Researcher: How can a minibinder cover greasy aromatic side chains while also satisfying a cluster of positive charges? That is the problem at this site on outer membrane protein X from Pantoea.

The target sequence is: MKKFAYYFVLACIISLYTHTASAHIAISGGVAHGNSKKMPIDSNGINLKYRYENDSYSVSWINSFLYTDTNELKDKFYMKSQYYGICTGAAYRFNDWSSIYGGTGIGYSKFQSRHTVVIKNKFLFADFGPSFILGIQFNPIKNFVIDLSYETNMMRDSNTSTFTAGIGYNF

The starting binder is: PKFVDKLPPEEKKEFLKEYKEMDKEFDEYYKDEDDLFEFLMMTQGFTMAYVGSGSLELALAVFIYMLEIMLNR

Folding the sequences together gives this model.
């Protein structure tokens, strides 16, 4: 988790340090809650979003990083599922306080199941699949961001659905 | 991890001893997939840096730096 988020955060910092005065960068972070066919309980995690908006256009560029995981112990089996998603897309600004966006990207899922006593009794699996996001942002005041989104990922034998809610700052 | 708090005390101790090795084994087994996703993350980071700075030179420098970290880990 930390190494993948590091690249997203580093890119955000560099963009902020060097951006032009005619453009705004909004960065938001939030919590995520979702589910998967392979896990009996829901996943939780974090979401990071980066939006580059030029005041001259109603359409802007948005990028998303999603991490969720879940752990479960049932009948002496430890199960762990992790999801990493990156998406890019476009946002449309209706007015000073509201926007809608959508995008597409790649999800990376890792799953393991291991017996807590017989450690060699295990199953390991990782796969990639397309991801899609749809969301809205609000700006109650010009520098404050409220972000709500839905991300879905499709894989061979598993689909995930994740809702996110976050807050941020428009620089 | 939060789930280990559900284990009986003796099983909890044994599981924690093996926990780091379990994750290491998984990461080594799927290293190529991890590397591919890391490269995708770097590509997104490059694009964000380019758009934010307006400078291809700066964006390329960031990308090369990230690539060196990836290849030397």
């Amino acid at each position: 988790m930390k190494k993948f988020a590091y690249y997203f955060v580093l890119a955000c910092i560099i963009s902020l340090y060097t951006h032009t005065a005619s453009a705004h960068i909004a960065i938001s972070g939030g919590v995520a809650h979702g589910n998967s066919k392979k896990m009996p309980i829901d996943s939780n995690g974090i979401n990071l979003k980066y939006r580059y908006e030029n005041d001259s256009y109603s359409v802007s560029w948005i990028n998303s990083f999603l991490y969720t995981d879940t752990n479960e112990l049932k009948d002496k089996f430890y199960m762990k599922s992790q999801y990493y998603g990156i998406c890019t897309g476009a946002a449309y600004r209706f007015n000073d306080w509201s926007s809608i966006y959508g995008g597409t990207g790649i999800g990376y899922s890792k799953f393991q199941s291991r017996h807590t006593v017989v450690i060699k009794n295990k199953f390991l699996f990782a796969d990639f699949g397309p991801s899609f996001i749809l969301g809205i942002q609000f700006n109650p005041i010009k520098n404050f961001v409220i972000d709500l989104s839905y991300e879905t990922n499709m894989m061979r034998d598993s689909n995930t659905s994740t809702f996110t809610a976050g807050i941020g700052y428009n620089f | 991890p939060k789930f280990v708090d559900k284990l009986p005390p003796e099983e909890k101790k044994e599981f924690l001893k093996e926990y780091k090795e379990m994750d290491k084994e998984f990461d080594e087994y799927y290293k190529d997939e991890d590397d591919l996703f890391e490269f995708l993350m770097m590509t997104q980071g490059f694009t964000m840096a380019y758009v934010g700075s307006g400078s291809l030179e700066l964006a390329l420098a960031v990308f090369i730096y990230m690539l060196e970290i990836m290849l030397n880990r």

Modeller: All structures and binding outcomes here are computed, not measured. The binder's long second helix runs across the target's strands and against its N-terminal helix. Substitutions are always in the binder, and each design is compared with the template, the best design so far.

Researcher: Does Phe26Glu/Asp27Gln raise, lower or preserve binding?

Modeller: It lowers predicted binding sharply. Phe26 lay against target Lys110, Phe111, Gln112 and Leu124, while Asp27 paired with Lys110. No reliable pose emerges, but losing both ring and salt bridge is a plausible cause.

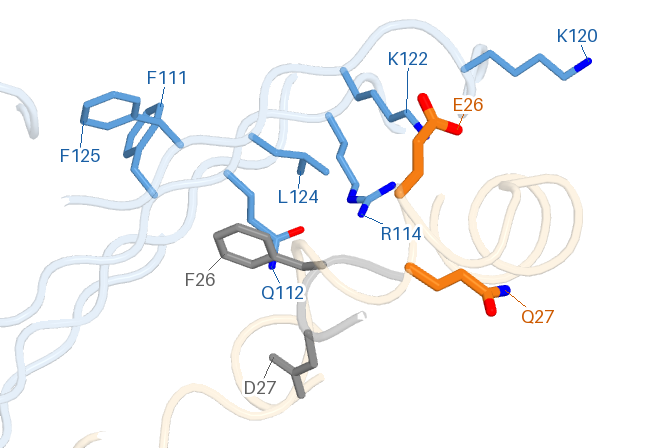
Phe26Glu/Asp27Gln overlaid on the template's pose near target Phe111, Gln112 and Leu124, with old side chains gray, new ones orange and target residues blue. Here and below, any dashes link polar atoms that lie close in one sampled model; the text follows the consensus of the predictions, so the two can differ.

Researcher: Does Phe3Tyr/Asp23His hold the target more firmly?

Modeller: No, far less firmly, by prediction. Phe3 touched target Tyr78, and Asp23 bonded to target Lys80 and Gln112. The new placement is uncertain, though histidine probably cannot replace the charge facing Lys80.

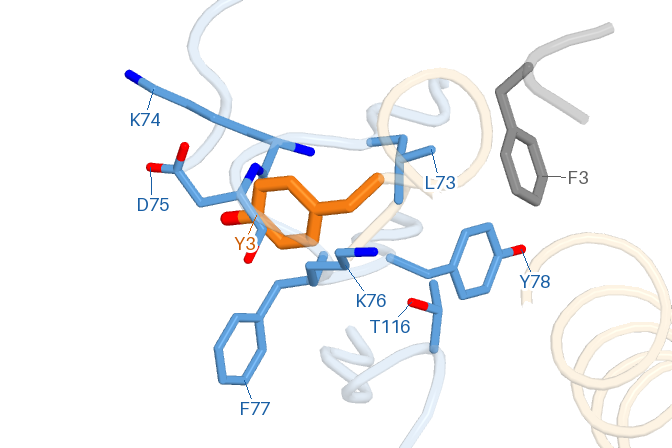
Phe3Tyr overlaid on the template's pose near target Leu73 and Tyr78.

Researcher: Is Gln44Ile/Met48Tyr beneficial, detrimental or neutral?

Modeller: Detrimental, as modelled. Ile44 still touches target Ile86 but lacks glutamine's hydrogen bonds to Asn63 and the Cys87 backbone. Tyr48 keeps methionine's packing partners but loses a backbone hydrogen bond to target Tyr50. Even this greasy stretch seems to need polar bonds.

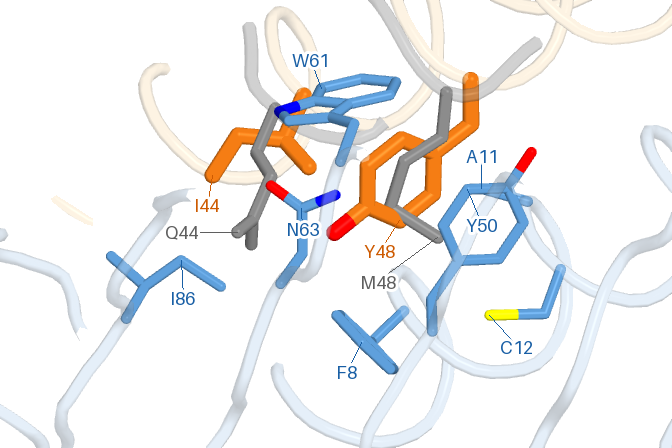
Gln44Ile/Met48Tyr among target Tyr50, Trp61, Asn63 and Ile86.

Researcher: Is binding lost with Phe26Met/Glu33Tyr?

Modeller: No, it is predicted to be roughly preserved. Met26 still covers target Gln112 and Leu124, and Tyr33 adds target Ala126 to Tyr108 and Phe128. New packing may offset the salt bridges lost nearby. The template stays.

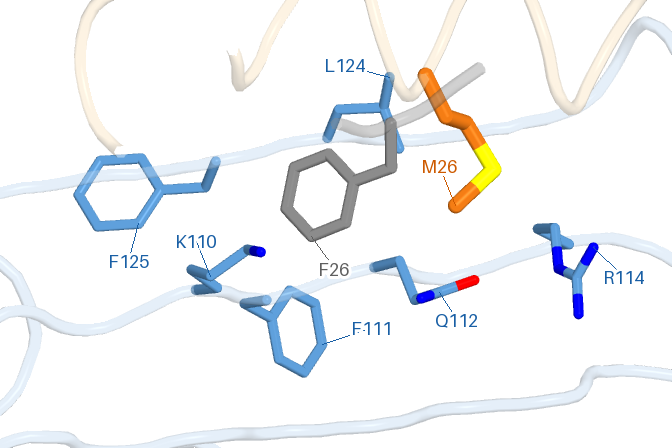
Phe26Met beside target Gln112, Arg114 and Leu124.

Researcher: What does Asp23Trp/Asp34Ala do to binding?

Modeller: It greatly lowers computed binding. Asp23 paired with target Lys80, and Asp34 bonded to target Lys110 and Tyr108. Without a trustworthy pose, I can only infer that stripping acids from this basic surface is costly.

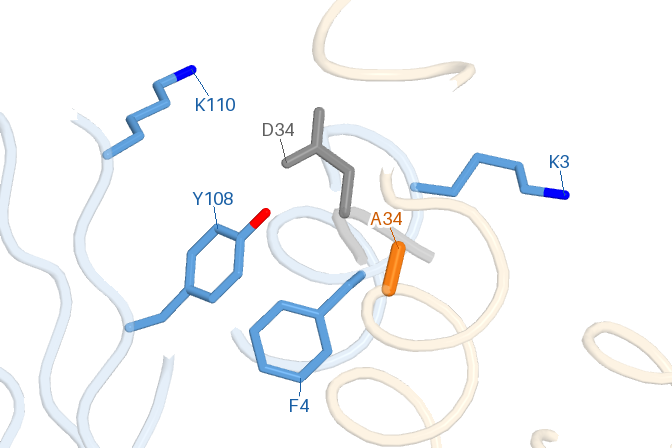
Asp34Ala near target Tyr108 and Lys110.

Researcher: Does Phe37Val/Met42Tyr give a firmer hold?

Modeller: No, a weaker one is predicted. Val37 retains target Phe4, Tyr108 and Phe128 but no longer reaches Tyr84 or Ile86. Tyr42 gains contact with target Tyr7, perhaps too little to repay the lost ring.

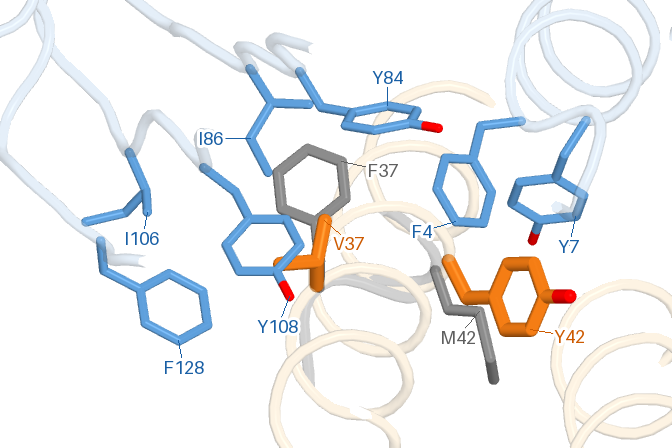
Phe37Val/Met42Tyr among target Tyr7, Tyr84, Ile86 and Phe128.

Researcher: Which label fits Phe26Arg/Met42Ile?

Modeller: Beneficial, by prediction, and it becomes the template. Arg26 keeps packing against target Lys110 and Leu124 and adds hydrogen bonds to Gln82 and Gln112, which may outweigh the nearby positive charges. Ile42 meets target Tyr7, where methionine had no steady partner. Either substitution could be responsible.

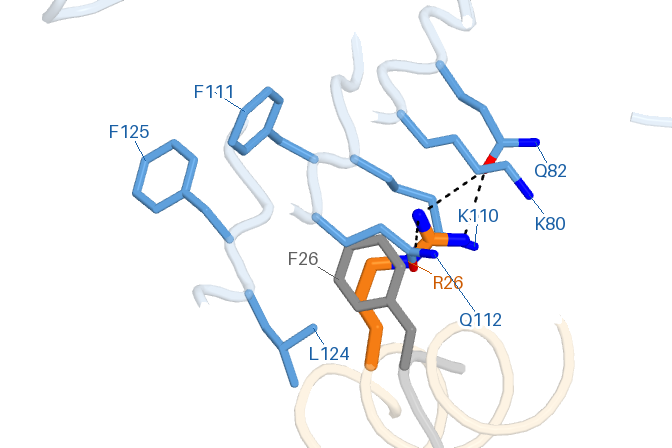
Phe26Arg among target Gln82, Lys110, Gln112 and Leu124.

Researcher: Does Leu7Met/Tyr19Glu/Arg73Gln cost binding?

Modeller: No, predicted binding improves, and all three carry forward. Glu19 forms a salt bridge with target Lys80, which tyrosine merely leaned on. Gln73 hydrogen-bonds to target Lys3, where arginine placed a like charge. Residue 7 goes from grazing target Tyr78 to no steady contact, so better charge matching seems the likelier explanation.

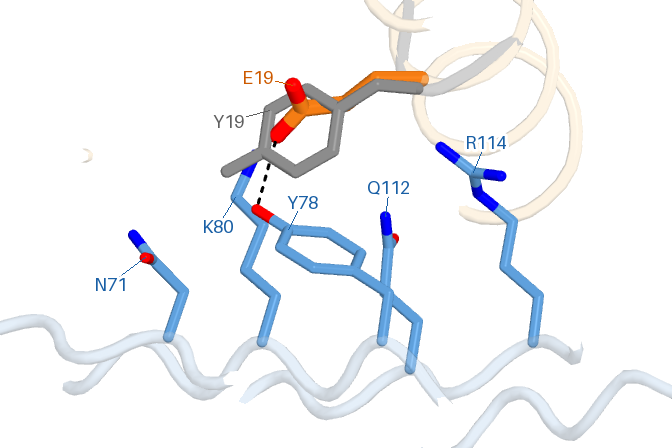
Tyr19Glu beside target Asn71, Tyr78 and Lys80.

Researcher: Does binding rise, fall or hold with Tyr30Glu/Leu36Met/Phe37Leu?

Modeller: It falls steeply in the prediction. Glu30 pairs with target Lys110 but gives up packing on Leu124 and Phe125 and a hydrogen bond to the Leu124 backbone. Leu37 loses target Ile86, while Met36 keeps target Phe128. The salt bridge apparently cannot replace the aromatic contacts.

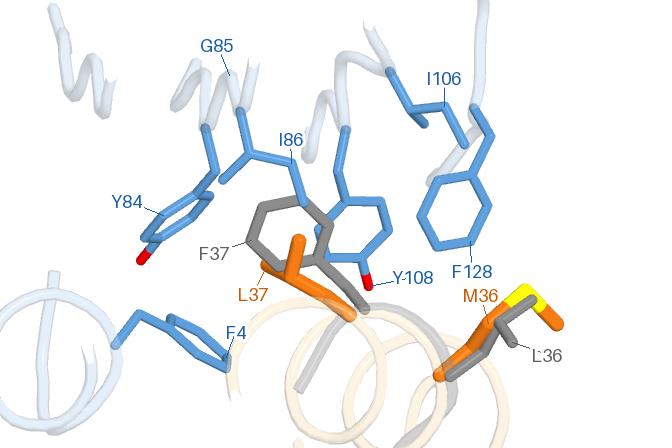
Leu36Met/Phe37Leu near target Ile86, Tyr108 and Phe128.

Researcher: I'm curious whether Glu19Gln/Ala49Val binds more firmly than the template.

Modeller: Yes, more firmly as modelled, making it the new template. Alanine only grazed target Ile14, whereas Val49 rests against both Ala11 and Ile14, probably filling spare hydrophobic space. Gln19 trades the salt bridge with target Lys80 for packing there and a hydrogen bond to Asn71. Their contributions cannot be separated.

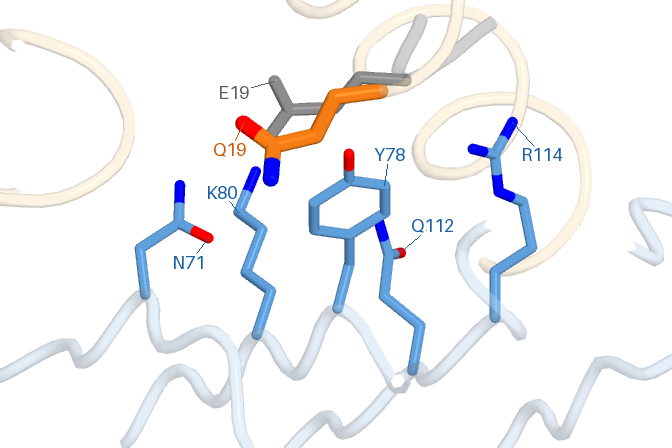
Glu19Gln beside target Asn71 and Lys80.

Researcher: Is Arg26Met/Met48Ile helpful, harmful or neutral?

Modeller: About neutral, by prediction, so neither is kept. Met26 loses arginine's hydrogen bonds but also its like charge beside target Lys110, possibly an even trade. Ile48 preserves most of methionine's packing, including target Phe8, Tyr50 and Trp61.

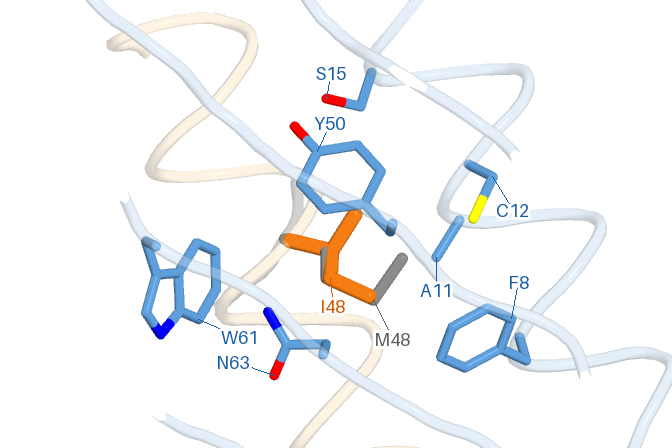
Met48Ile among target Phe8, Tyr50 and Trp61.

Researcher: Is binding lost with Arg26Lys/Ile69Phe?

Modeller: Yes, predicted binding declines. Lys26 keeps the hydrogen bond to target Gln112 but not Gln82, so it may bring positive charge near Lys80 with less compensation. Phe69 adds target Tyr6 to the existing Tyr7 contact, though it could share the blame.

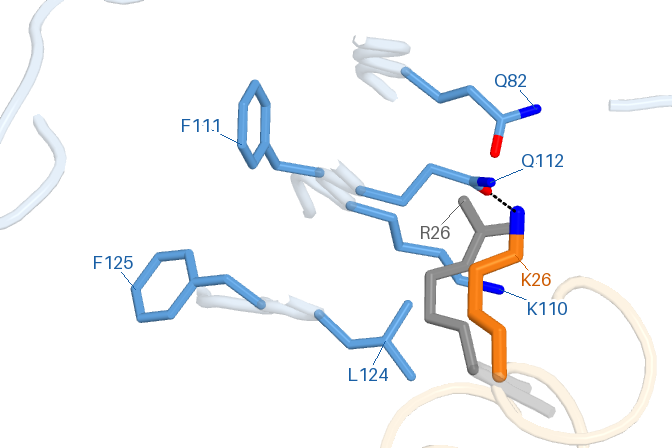
Arg26Lys near target Gln82, Lys110 and Gln112.

Researcher: Which way does Gln19Arg/Tyr30Glu move binding?

Modeller: Far down, as computed. Arg19 loses target Asn71 and Lys80 and only brushes Tyr78. Glu30 again swaps target Leu124 and Phe125 for a salt bridge with Lys110. Both losses could contribute.

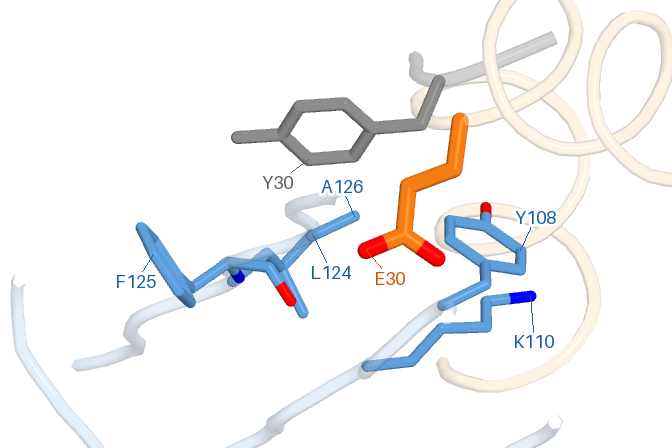
Tyr30Glu beside target Lys110, Leu124 and Phe125.

Researcher: Is the target held more firmly with Met48Tyr/Ile69Val/Gln73Glu?

Modeller: No, less firmly in the prediction. Tyr48 retains methionine's partners and Glu73 turns a hydrogen bond with target Lys3 into a salt bridge, neither explaining the decline. However, Val69 scarcely reaches target Tyr7, and binder Gln44 loses packing against target Phe8 and Asn63, perhaps crowded by the tyrosine.

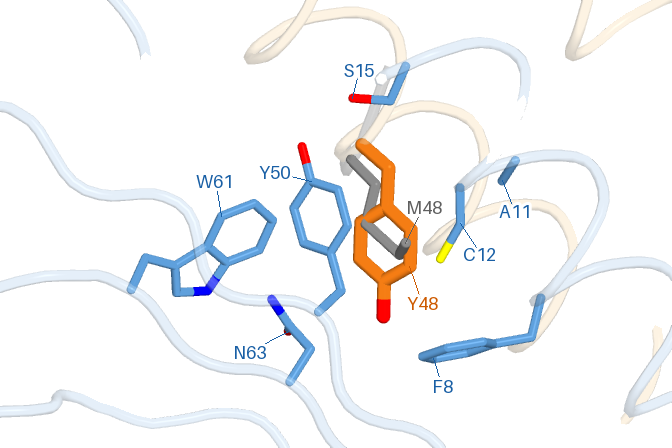
Met48Tyr among target Phe8, Tyr50, Trp61 and Asn63.

Researcher: How would you label Arg26Met/Tyr30Glu/Met48Asp?

Modeller: Strongly detrimental by prediction, with no dependable pose. Met26 was tolerated earlier, so suspicion falls on removing the Tyr30 ring and on putting a charge where Met48 nestled among target Phe8, Tyr50 and Trp61. Burying an acid there would strip its water without supplying a countercharge.

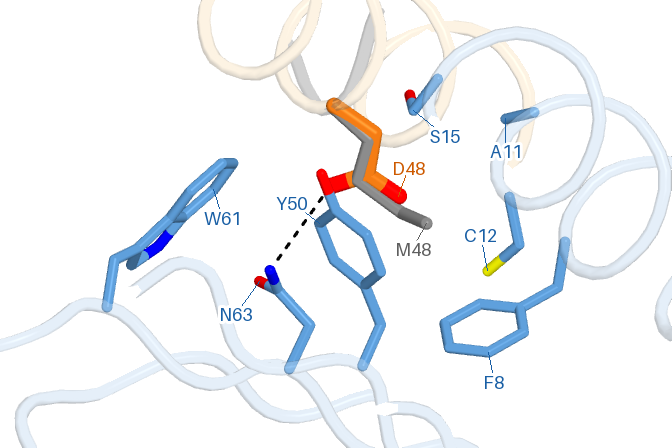
Met48Asp near target Phe8, Tyr50 and Trp61.

Researcher: Does Glu25Gln/Tyr30Phe/Phe37Trp cost binding?

Modeller: Yes, modelled binding declines. Gln25 reduces the salt bridge with target Lys122 to a hydrogen bond. Phe30 keeps tyrosine's packing but lacks the hydroxyl that bonded to the target's Leu124 backbone. Trp37 touches more, including target Gly85 and Ile106, but it may fit poorly or fail to offset those polar losses.

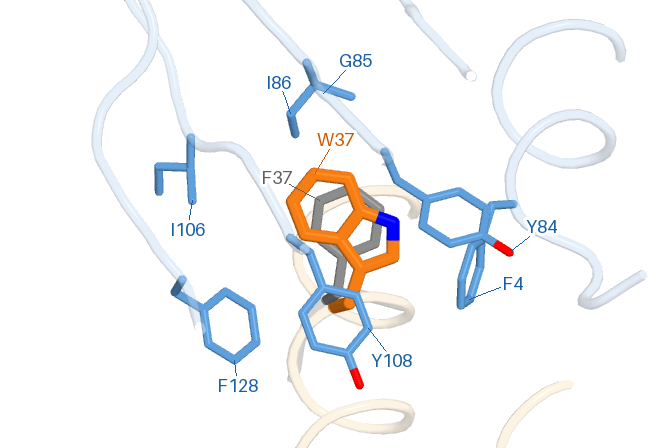
Phe37Trp among target Tyr84, Gly85, Ile106 and Phe128.

Researcher: Does Met41Val/Met66Phe/Met70Leu raise, lower or preserve binding?

Modeller: It roughly preserves predicted binding, and the template stays. Val41 keeps target Phe4, Tyr7 and Ile86 while losing Phe8 and Phe65. Phe66 covers target Tyr7 and Leu10 as methionine did, and residue 70 remains marginal. These positions seem to accept other hydrophobic shapes.

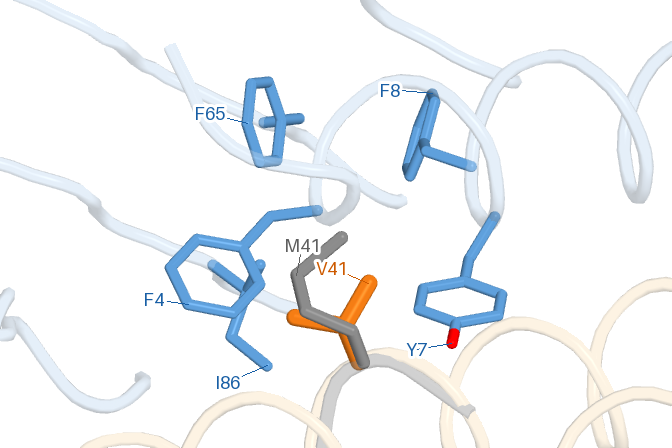
Met41Val near target Phe4, Tyr7, Phe65 and Ile86.

Researcher: Does Tyr30Trp/Val62Tyr tighten the hold?

Modeller: No, it is predicted to loosen it. Trp30 still covers target Leu124, Phe125 and Ala126 but loses the backbone hydrogen bond. Tyr62 leaves target Ile14 for Leu10, Ala11 and a hydrogen bond to the Tyr7 backbone. The lost bond or the added bulk could be responsible.

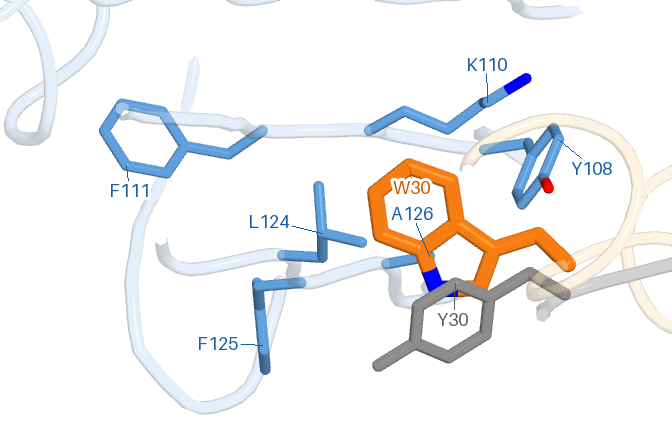
Tyr30Trp beside target Leu124, Phe125 and Ala126.

Researcher: Which design is best overall?

Modeller: The one carrying Leu7Met/Tyr19Gln/Phe26Arg/Met42Ile/Ala49Val/Arg73Gln. Its predicted binding is far better than the starting binder's, and its interface is modelled with confidence.

Its sequence is: PKFVDKMPPEEKKEFLKEQKEMDKERDEYYKDEDDLFEFLMITQGFTMVYVGSGSLELALAVFIYMLEIMLNQ

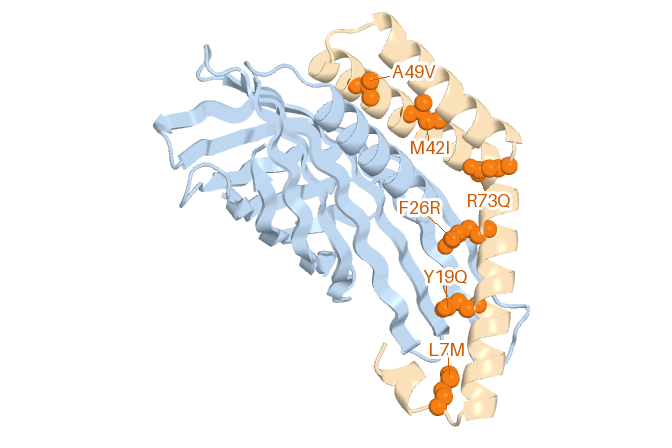
The whole final complex, with the target pale blue, the binder pale orange and side chains that differ from the start as orange spheres.

Researcher: What does this target want from a binder?

Modeller: The substitutions came in groups, so preferences at single positions are inferences. On the basic surface, the predictions favor keeping binder Asp23, Glu25, Asp27 and Asp34 opposite target Lys80, Lys122 and Lys110. Position 26 suits a long side chain that packs, with arginine also bonding to the target's glutamines. Glutamine supplies uncharged hydrogen bonds at binder positions 19 and 73.

In the middle of the long helix, they favor Tyr30, for both ring and hydroxyl, and Phe37. Further along, they favor polar Gln44, methionine or isoleucine at 48, and the branched hydrophobic Ile42 and Val49 against the target's helix.

They disfavor removing those acids, replacing Tyr30, resizing Phe37, or putting an acid or tyrosine at 48. An extra salt bridge or a bigger ring does not reliably improve predicted binding when existing packing or hydrogen bonds are lost along the way.